# Design review of an antibody Fv against a molybdopterin synthase sulfur carrier

A helical arginine, met by acidic side chains from both antibody chains, was the most distinctive residue of this site on the molybdopterin synthase sulfur carrier subunit from Actinomycetes.

Target sequence: MSGGVTVRVPRALASIVGGERSVHVPLDTASTVSHVLDVLAGEFPVLGRRIRDETGALRRYVNVYVDGEDVRLLGGVGTAVAPGQELQILQSVAGG

Starting Fv: VH: QVQLVQSGAEVKKPGSSVKVSCKASGYNFKYMVLEWVRQAPGQGLEWMGIISPIMDIIDYNQRFKGRVTITADESTSTAYMELSSLRSEDTAVYYCARLPTGTNIDRDLWGQGTLVTVSS VL: DIVMTQTPLSLSVTPGQPASISCRSSQSLVDDKGNTVLHWYLQKPGQSPQLLIYELSNRASGVPDRFSGSGSGTDFTLKISRVEAEDVGVYYCMQDKIMPNTFGQGTKLEIK

All structures and binding effects were computed, not measured, and may be mistaken. Binder residues carry H: or L: for the heavy or light chain, while target residues, such as that arginine, R11, have no prefix. Numbering is sequential along each chain. Each variant was made from the template, the best design up to that point.

1. Variant H:S52L gave a large loss in predicted affinity. The serine, in CDR-H2, had hydrogen-bonded to Q91. Leucine could not supply that bond and may have been too bulky, but the variant could not be placed reliably on the target, so its contacts were unknown.

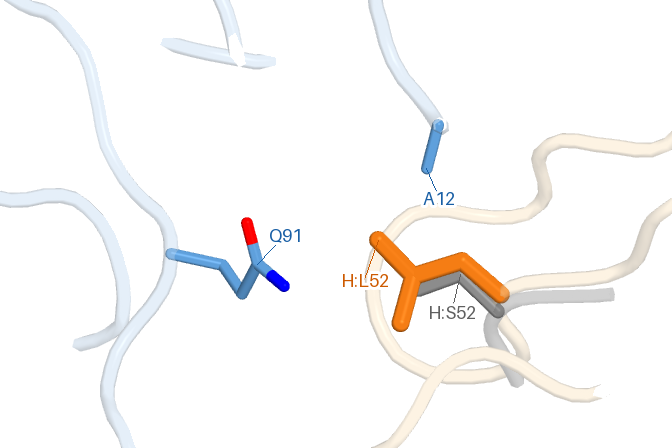
H:S52L near A12 and Q91, with the old side chain in gray, the new one in orange and target residues in blue. Here and below, any dashes link polar atoms that lie close in one sampled model; only those that persist from model to model count as bonds in the text.

2. The predicted affinity of the L:D32L variant, set against the template, came out even. The CDR-L1 aspartate had rested against T6, and leucine reached S22 and V23 as well. The wider nonpolar contact brought no evident benefit, and the aspartate stayed.

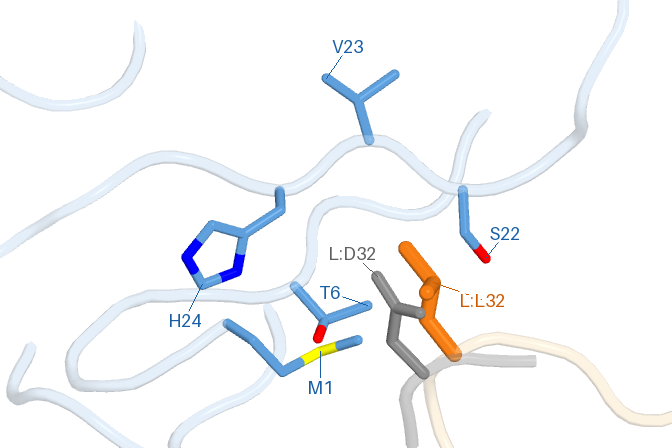
L:D32L with target residues M1, T6, S22, V23 and H24.

3. For H:E35M, modelled binding to the target was far lower. The CDR-H1 glutamate had lain against R11 and formed a salt bridge with it. Methionine offered similar length without the charge, so the missing bridge was the likely cause, although no dependable structure emerged to confirm this.

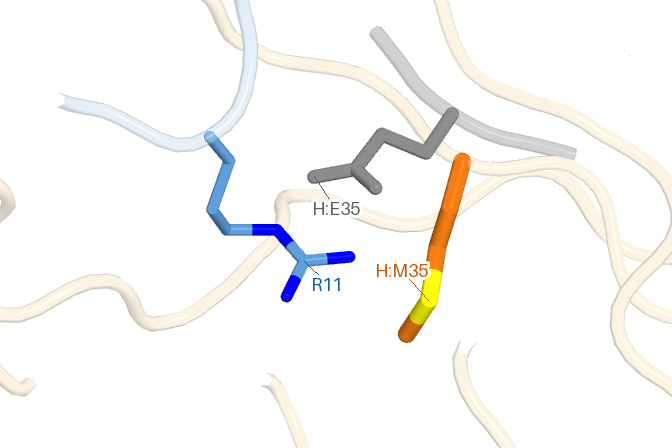
H:E35M beside R11, with the variant laid onto the template's pose.

4. Variant H:S52T brought a loss in predicted affinity. Threonine retained a hydroxyl, yet it touched A12 instead of bonding to Q91, and H:I57 lost contact with L13. Together with the leucine result, this suggested that the position needed a hydroxyl on a side chain small enough to aim it at Q91.

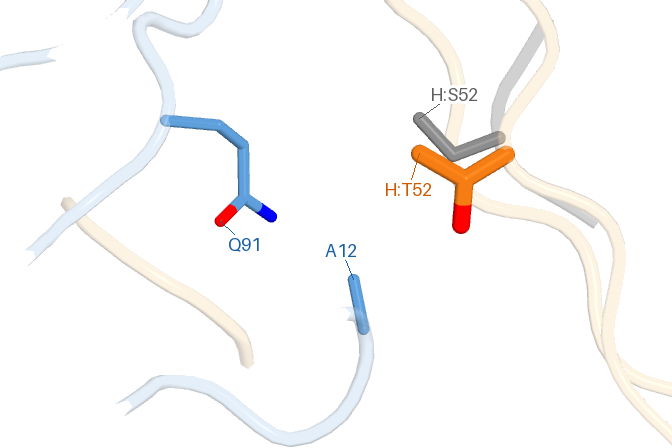
H:S52T with target residues A12 and Q91.

5. Against the template, the computed affinity of the H:M55T variant came out far behind. This CDR-H2 methionine had nestled among L13, Y61 and Q91 while its backbone bonded to R50. The variant's placement was uncertain, but a short, branched threonine probably could not fill the same space.

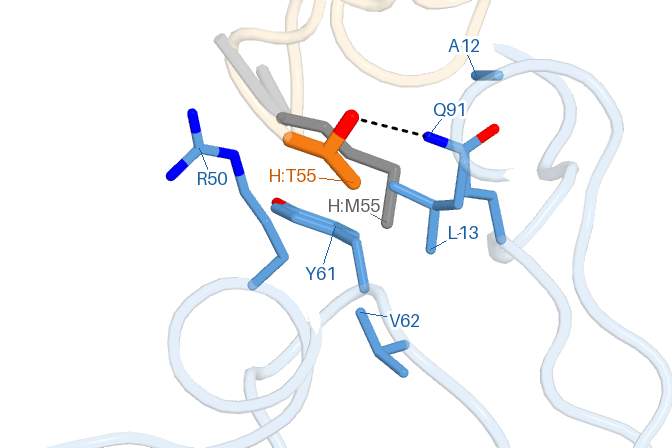
H:M55T amid A12, L13, R50, Y61, V62 and Q91.

6. For L:I98R, predicted binding was higher. Isoleucine in CDR-L3 had presented a nonpolar surface to the acidic E20. Arginine preserved the contact and added a salt bridge, plausibly helping by giving the carboxylate a polar partner. This variant became the template.

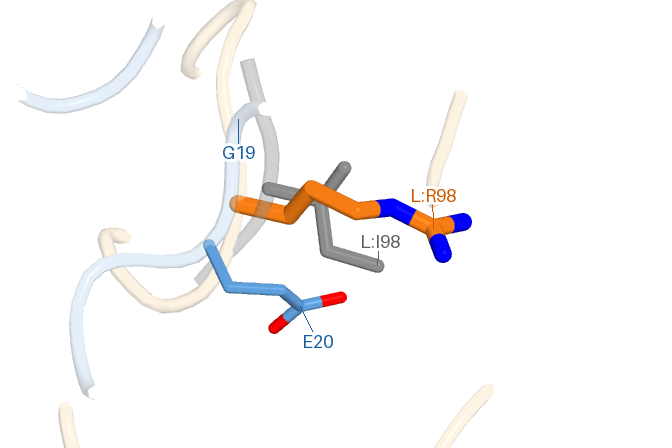
L:I98R with target residues G19 and E20.

7. Variant L:K97G showed a large loss in computed affinity. The CDR-L3 lysine had made a backbone-to-backbone hydrogen bond with R21, which glycine could in principle also make, so that contact did not explain the result. Glycine may have loosened the loop, but there was no trustworthy model in which to check.

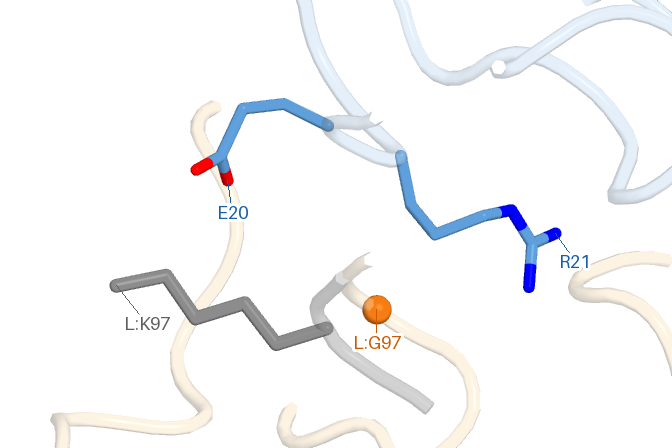
L:K97G near E20 and R21, with the variant laid onto the template's pose.

8. The predicted affinity of the H:L99T variant came out ahead of the template's. Leucine in CDR-H3 had only grazed R11, whereas threonine hydrogen-bonded to it. Elsewhere, H:D56 gained a salt bridge with R50, H:T101 met Q91, and H:G102 bonded to Q91 backbone to backbone, while L:D32 left T6. A smaller, polar residue seemed to suit the arginine and let the loop settle. The substitution was carried forward.

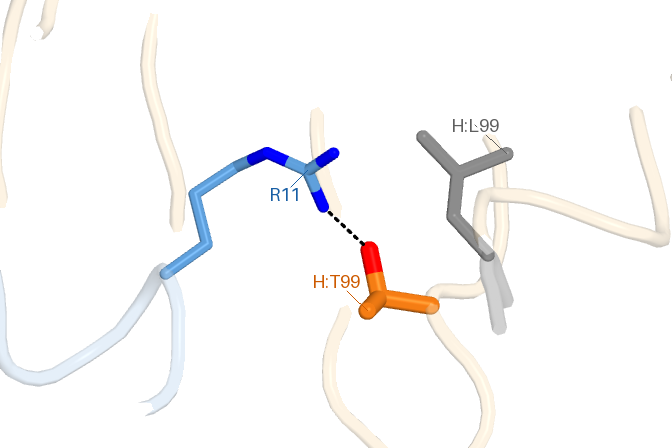
H:L99T beside target residue R11.

9. For H:R107M, modelled binding held steady. The CDR-H3 arginine had put a positive charge near R11, and methionine removed it without making a lasting target contact. H:M55 reached V62, and hydrogen bonds formed from H:T101 to the S92 backbone and from L:D31 to S22. However, H:T99 lost its bond to R11, L:M99 left R11 and H:I57 left A12. These changes may have cancelled out, and the template stood.

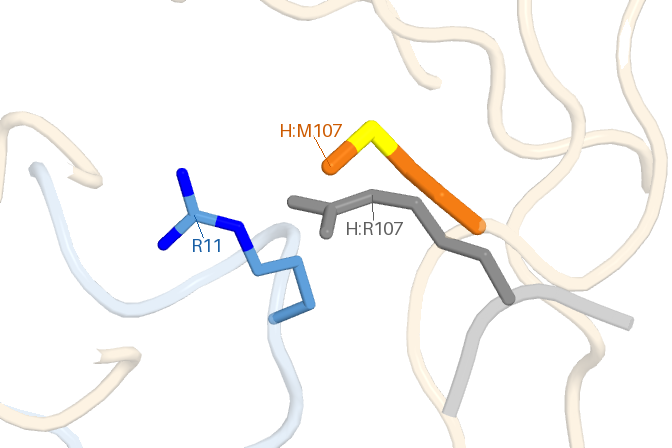
H:R107M beside target residue R11.

10. Variant H:I57V gave parity in predicted affinity. The CDR-H2 isoleucine had touched A12, L13, I16 and R50, of which the shorter valine retained only A12. The bridge from H:D56 to R50 also went, while H:N28 met A94. Isoleucine's full reach appeared dispensable, but valine offered no advantage and was not adopted.

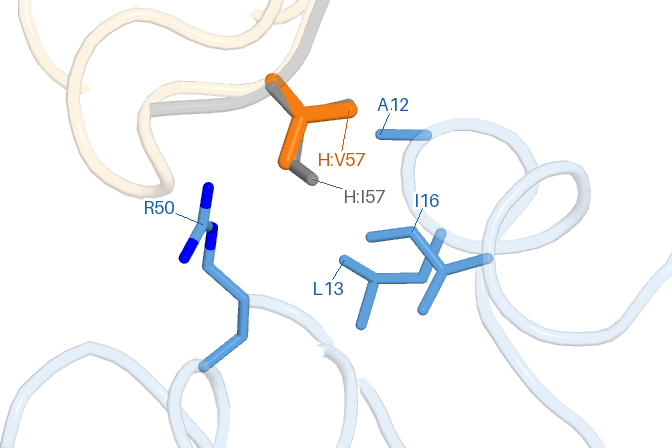
H:I57V with target residues A12, L13, I16 and R50.

11. The computed affinity of the H:I54L variant came out level with the template's. Both isomers lay against Y61 and Q91 from CDR-H2, suggesting that nonpolar bulk mattered more than branching. H:T101 gained a bond to the S92 backbone and H:I57 lost A12. Isoleucine was retained.

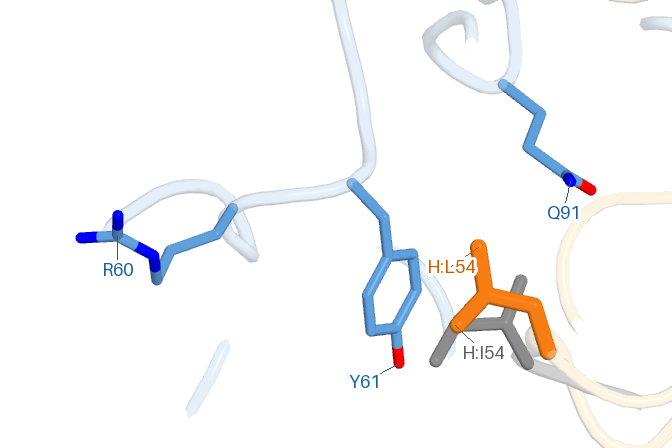
H:I54L with target residues R60, Y61 and Q91.

12. For H:E35W, predicted binding was much lower. Tryptophan put a large neutral ring where glutamate had paired with R11, and the complex could not be modelled with confidence. Crowding may have contributed, but the slimmer methionine had also fared badly, pointing to the lost charge as the shared cause.

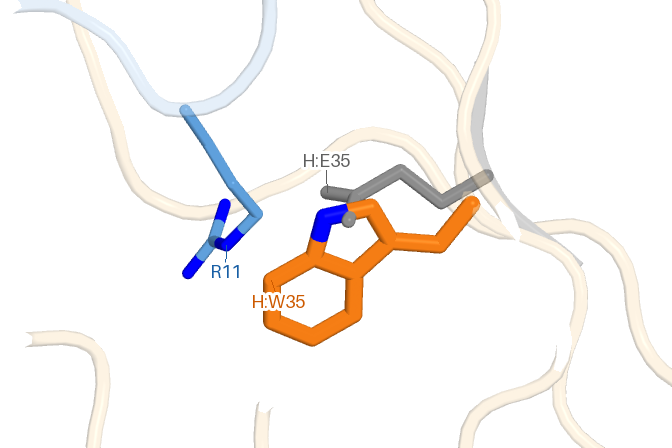
H:E35W beside R11, with the variant laid onto the template's pose.

13. Variant L:V37Y produced a gain in predicted affinity. Valine in CDR-L1 had scarcely reached R8, while tyrosine lay against R8 and R21 and hydrogen-bonded to R8. An aromatic ring tipped with a hydroxyl probably suited these flat, charged side chains. H:Y27 also bonded to the V93 backbone, H:Y31 met G95 and L:D31 met S22. Although H:I57 left A12, H:T101 eased off Q91 and H:D106 lost a salt bridge with R11, this variant became the template.

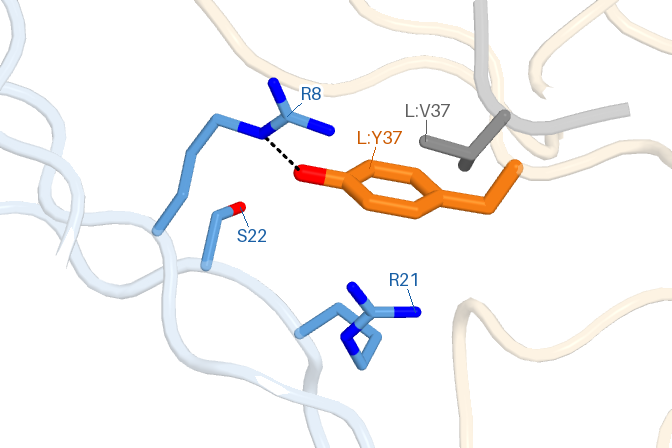
L:V37Y with target residues R8, R21 and S22.

14. Set against that template, the modelled affinity of the L:R98S variant came out even. Serine replaced the salt bridge to E20 with a hydrogen bond, and L:M99 gained contact with S15. Arginine stayed, but its earlier advantage over isoleucine now seemed to reflect polar pairing with E20 more than charge itself.

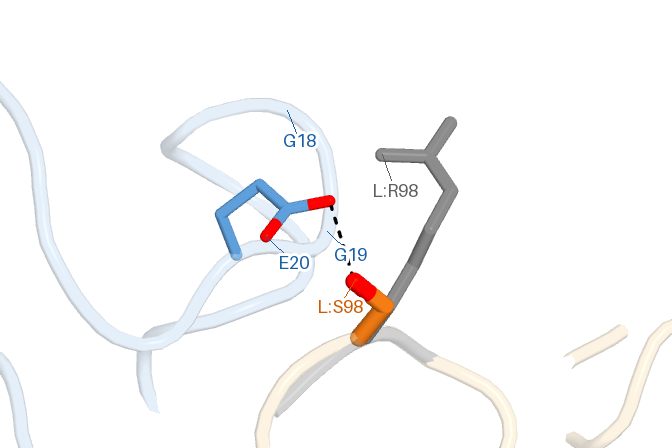
L:R98S with target residues G18, G19 and E20.

15. For L:E55D, computed binding was about the same. The CDR-L2 glutamate had formed a salt bridge with R8, and the shorter aspartate made no consistent target contact. This bridge appeared to count for much less than the one between H:E35 and R11. The template was unchanged.

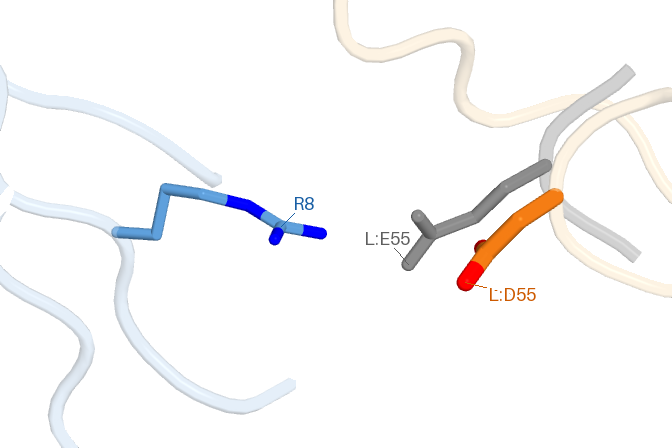
L:E55D beside target residue R8.

16. Variant L:E55Y left predicted affinity at parity. Tyrosine exchanged the R8 bridge for a hydrogen bond to R21, and L:D32 bonded to T6. Meanwhile, L:Y37 no longer lay against R8, L:D31 left S22, and H:Y27 lost its bond to the V93 backbone. The position seemed tolerant in both size and charge, and glutamate was kept.

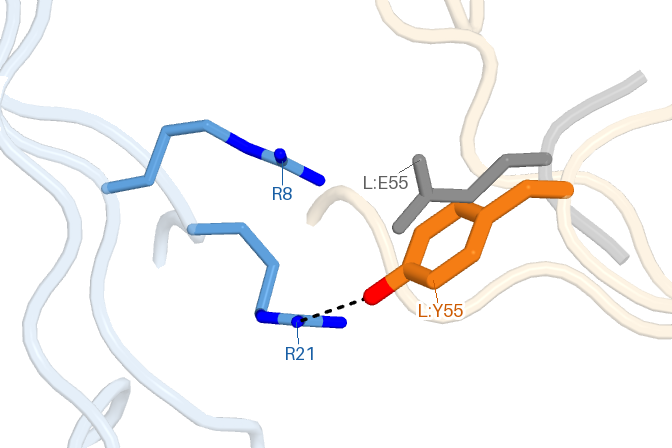
L:E55Y with target residues R8 and R21.

17. The predicted affinity of the H:T101F variant roughly matched the template's. The CDR-H3 threonine had by then only brushed Q91, S92 and V93, whereas phenylalanine leaned on R11. H:N104 bonded to the V93 backbone, L:D31 bonded to S22 and L:D96 pressed against R21, while H:Y31 lost G95. The added contacts yielded no clear advantage, so threonine remained.

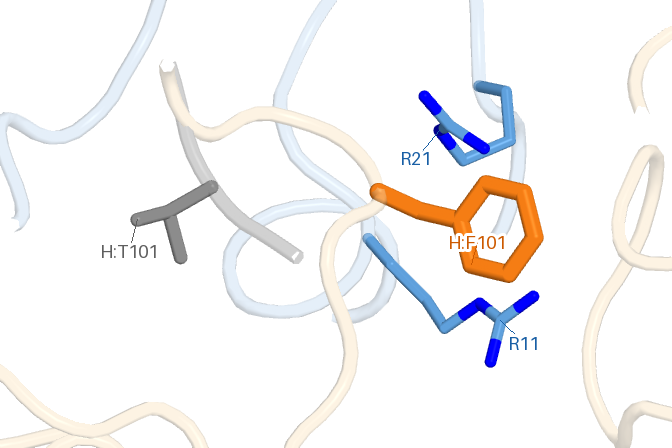
H:T101F near R11 and R21, with the template laid onto the variant's pose.

18. For L:D32G, modelled binding to the target was steady. The aspartate had been touching M1 in this template, and glycine merely skimmed T6. At S15, H:D59 gained a hydrogen bond and L:M99 a contact. As with leucine earlier, the side chain here seemed to matter little, and the substitution was not kept.

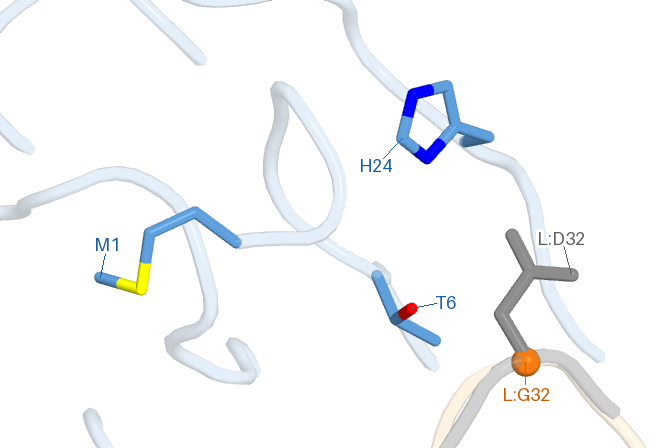
L:D32G with target residues M1, T6 and H24.

The best design overall was variant 13, which combined L:I98R, H:L99T and L:V37Y. Its predicted binding was far better than that of the starting Fv, and its interface was modelled with confidence.

Final Fv: VH: QVQLVQSGAEVKKPGSSVKVSCKASGYNFKYMVLEWVRQAPGQGLEWMGIISPIMDIIDYNQRFKGRVTITADESTSTAYMELSSLRSEDTAVYYCARTPTGTNIDRDLWGQGTLVTVSS VL: DIVMTQTPLSLSVTPGQPASISCRSSQSLVDDKGNTYLHWYLQKPGQSPQLLIYELSNRASGVPDRFSGSGSGTDFTLKISRVEAEDVGVYYCMQDKRMPNTFGQGTKLEIK

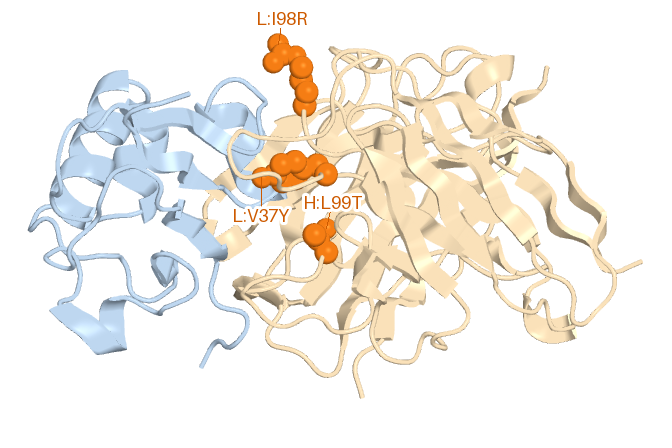
The whole final complex, with the target in pale blue, the binder in pale orange and the side chains changed by H:L99T, L:V37Y and L:I98R as orange spheres.

The predictions favored an acidic, polar setting for R11. In the final model, H:E35 and L:D96 formed salt bridges with it, and the small H:T99 lay alongside, though without its earlier hydrogen bond. In CDR-H2 they favored serine at H:52 for Q91 and a long, flexible nonpolar side chain at H:55 against L13, Y61 and Q91. On the light chain they favored tyrosine at L:37 against R8 and R21, and a polar partner for E20 at L:98, where arginine and serine served about equally.

The changes to avoid, by these predictions, were removing the acid at H:35, enlarging H:52, putting a short polar residue at H:55 and placing glycine at L:97. Positions L:32, L:55, H:54, H:57, H:101 and H:107 accepted the substitutions tried, but added contacts there did not improve predicted binding.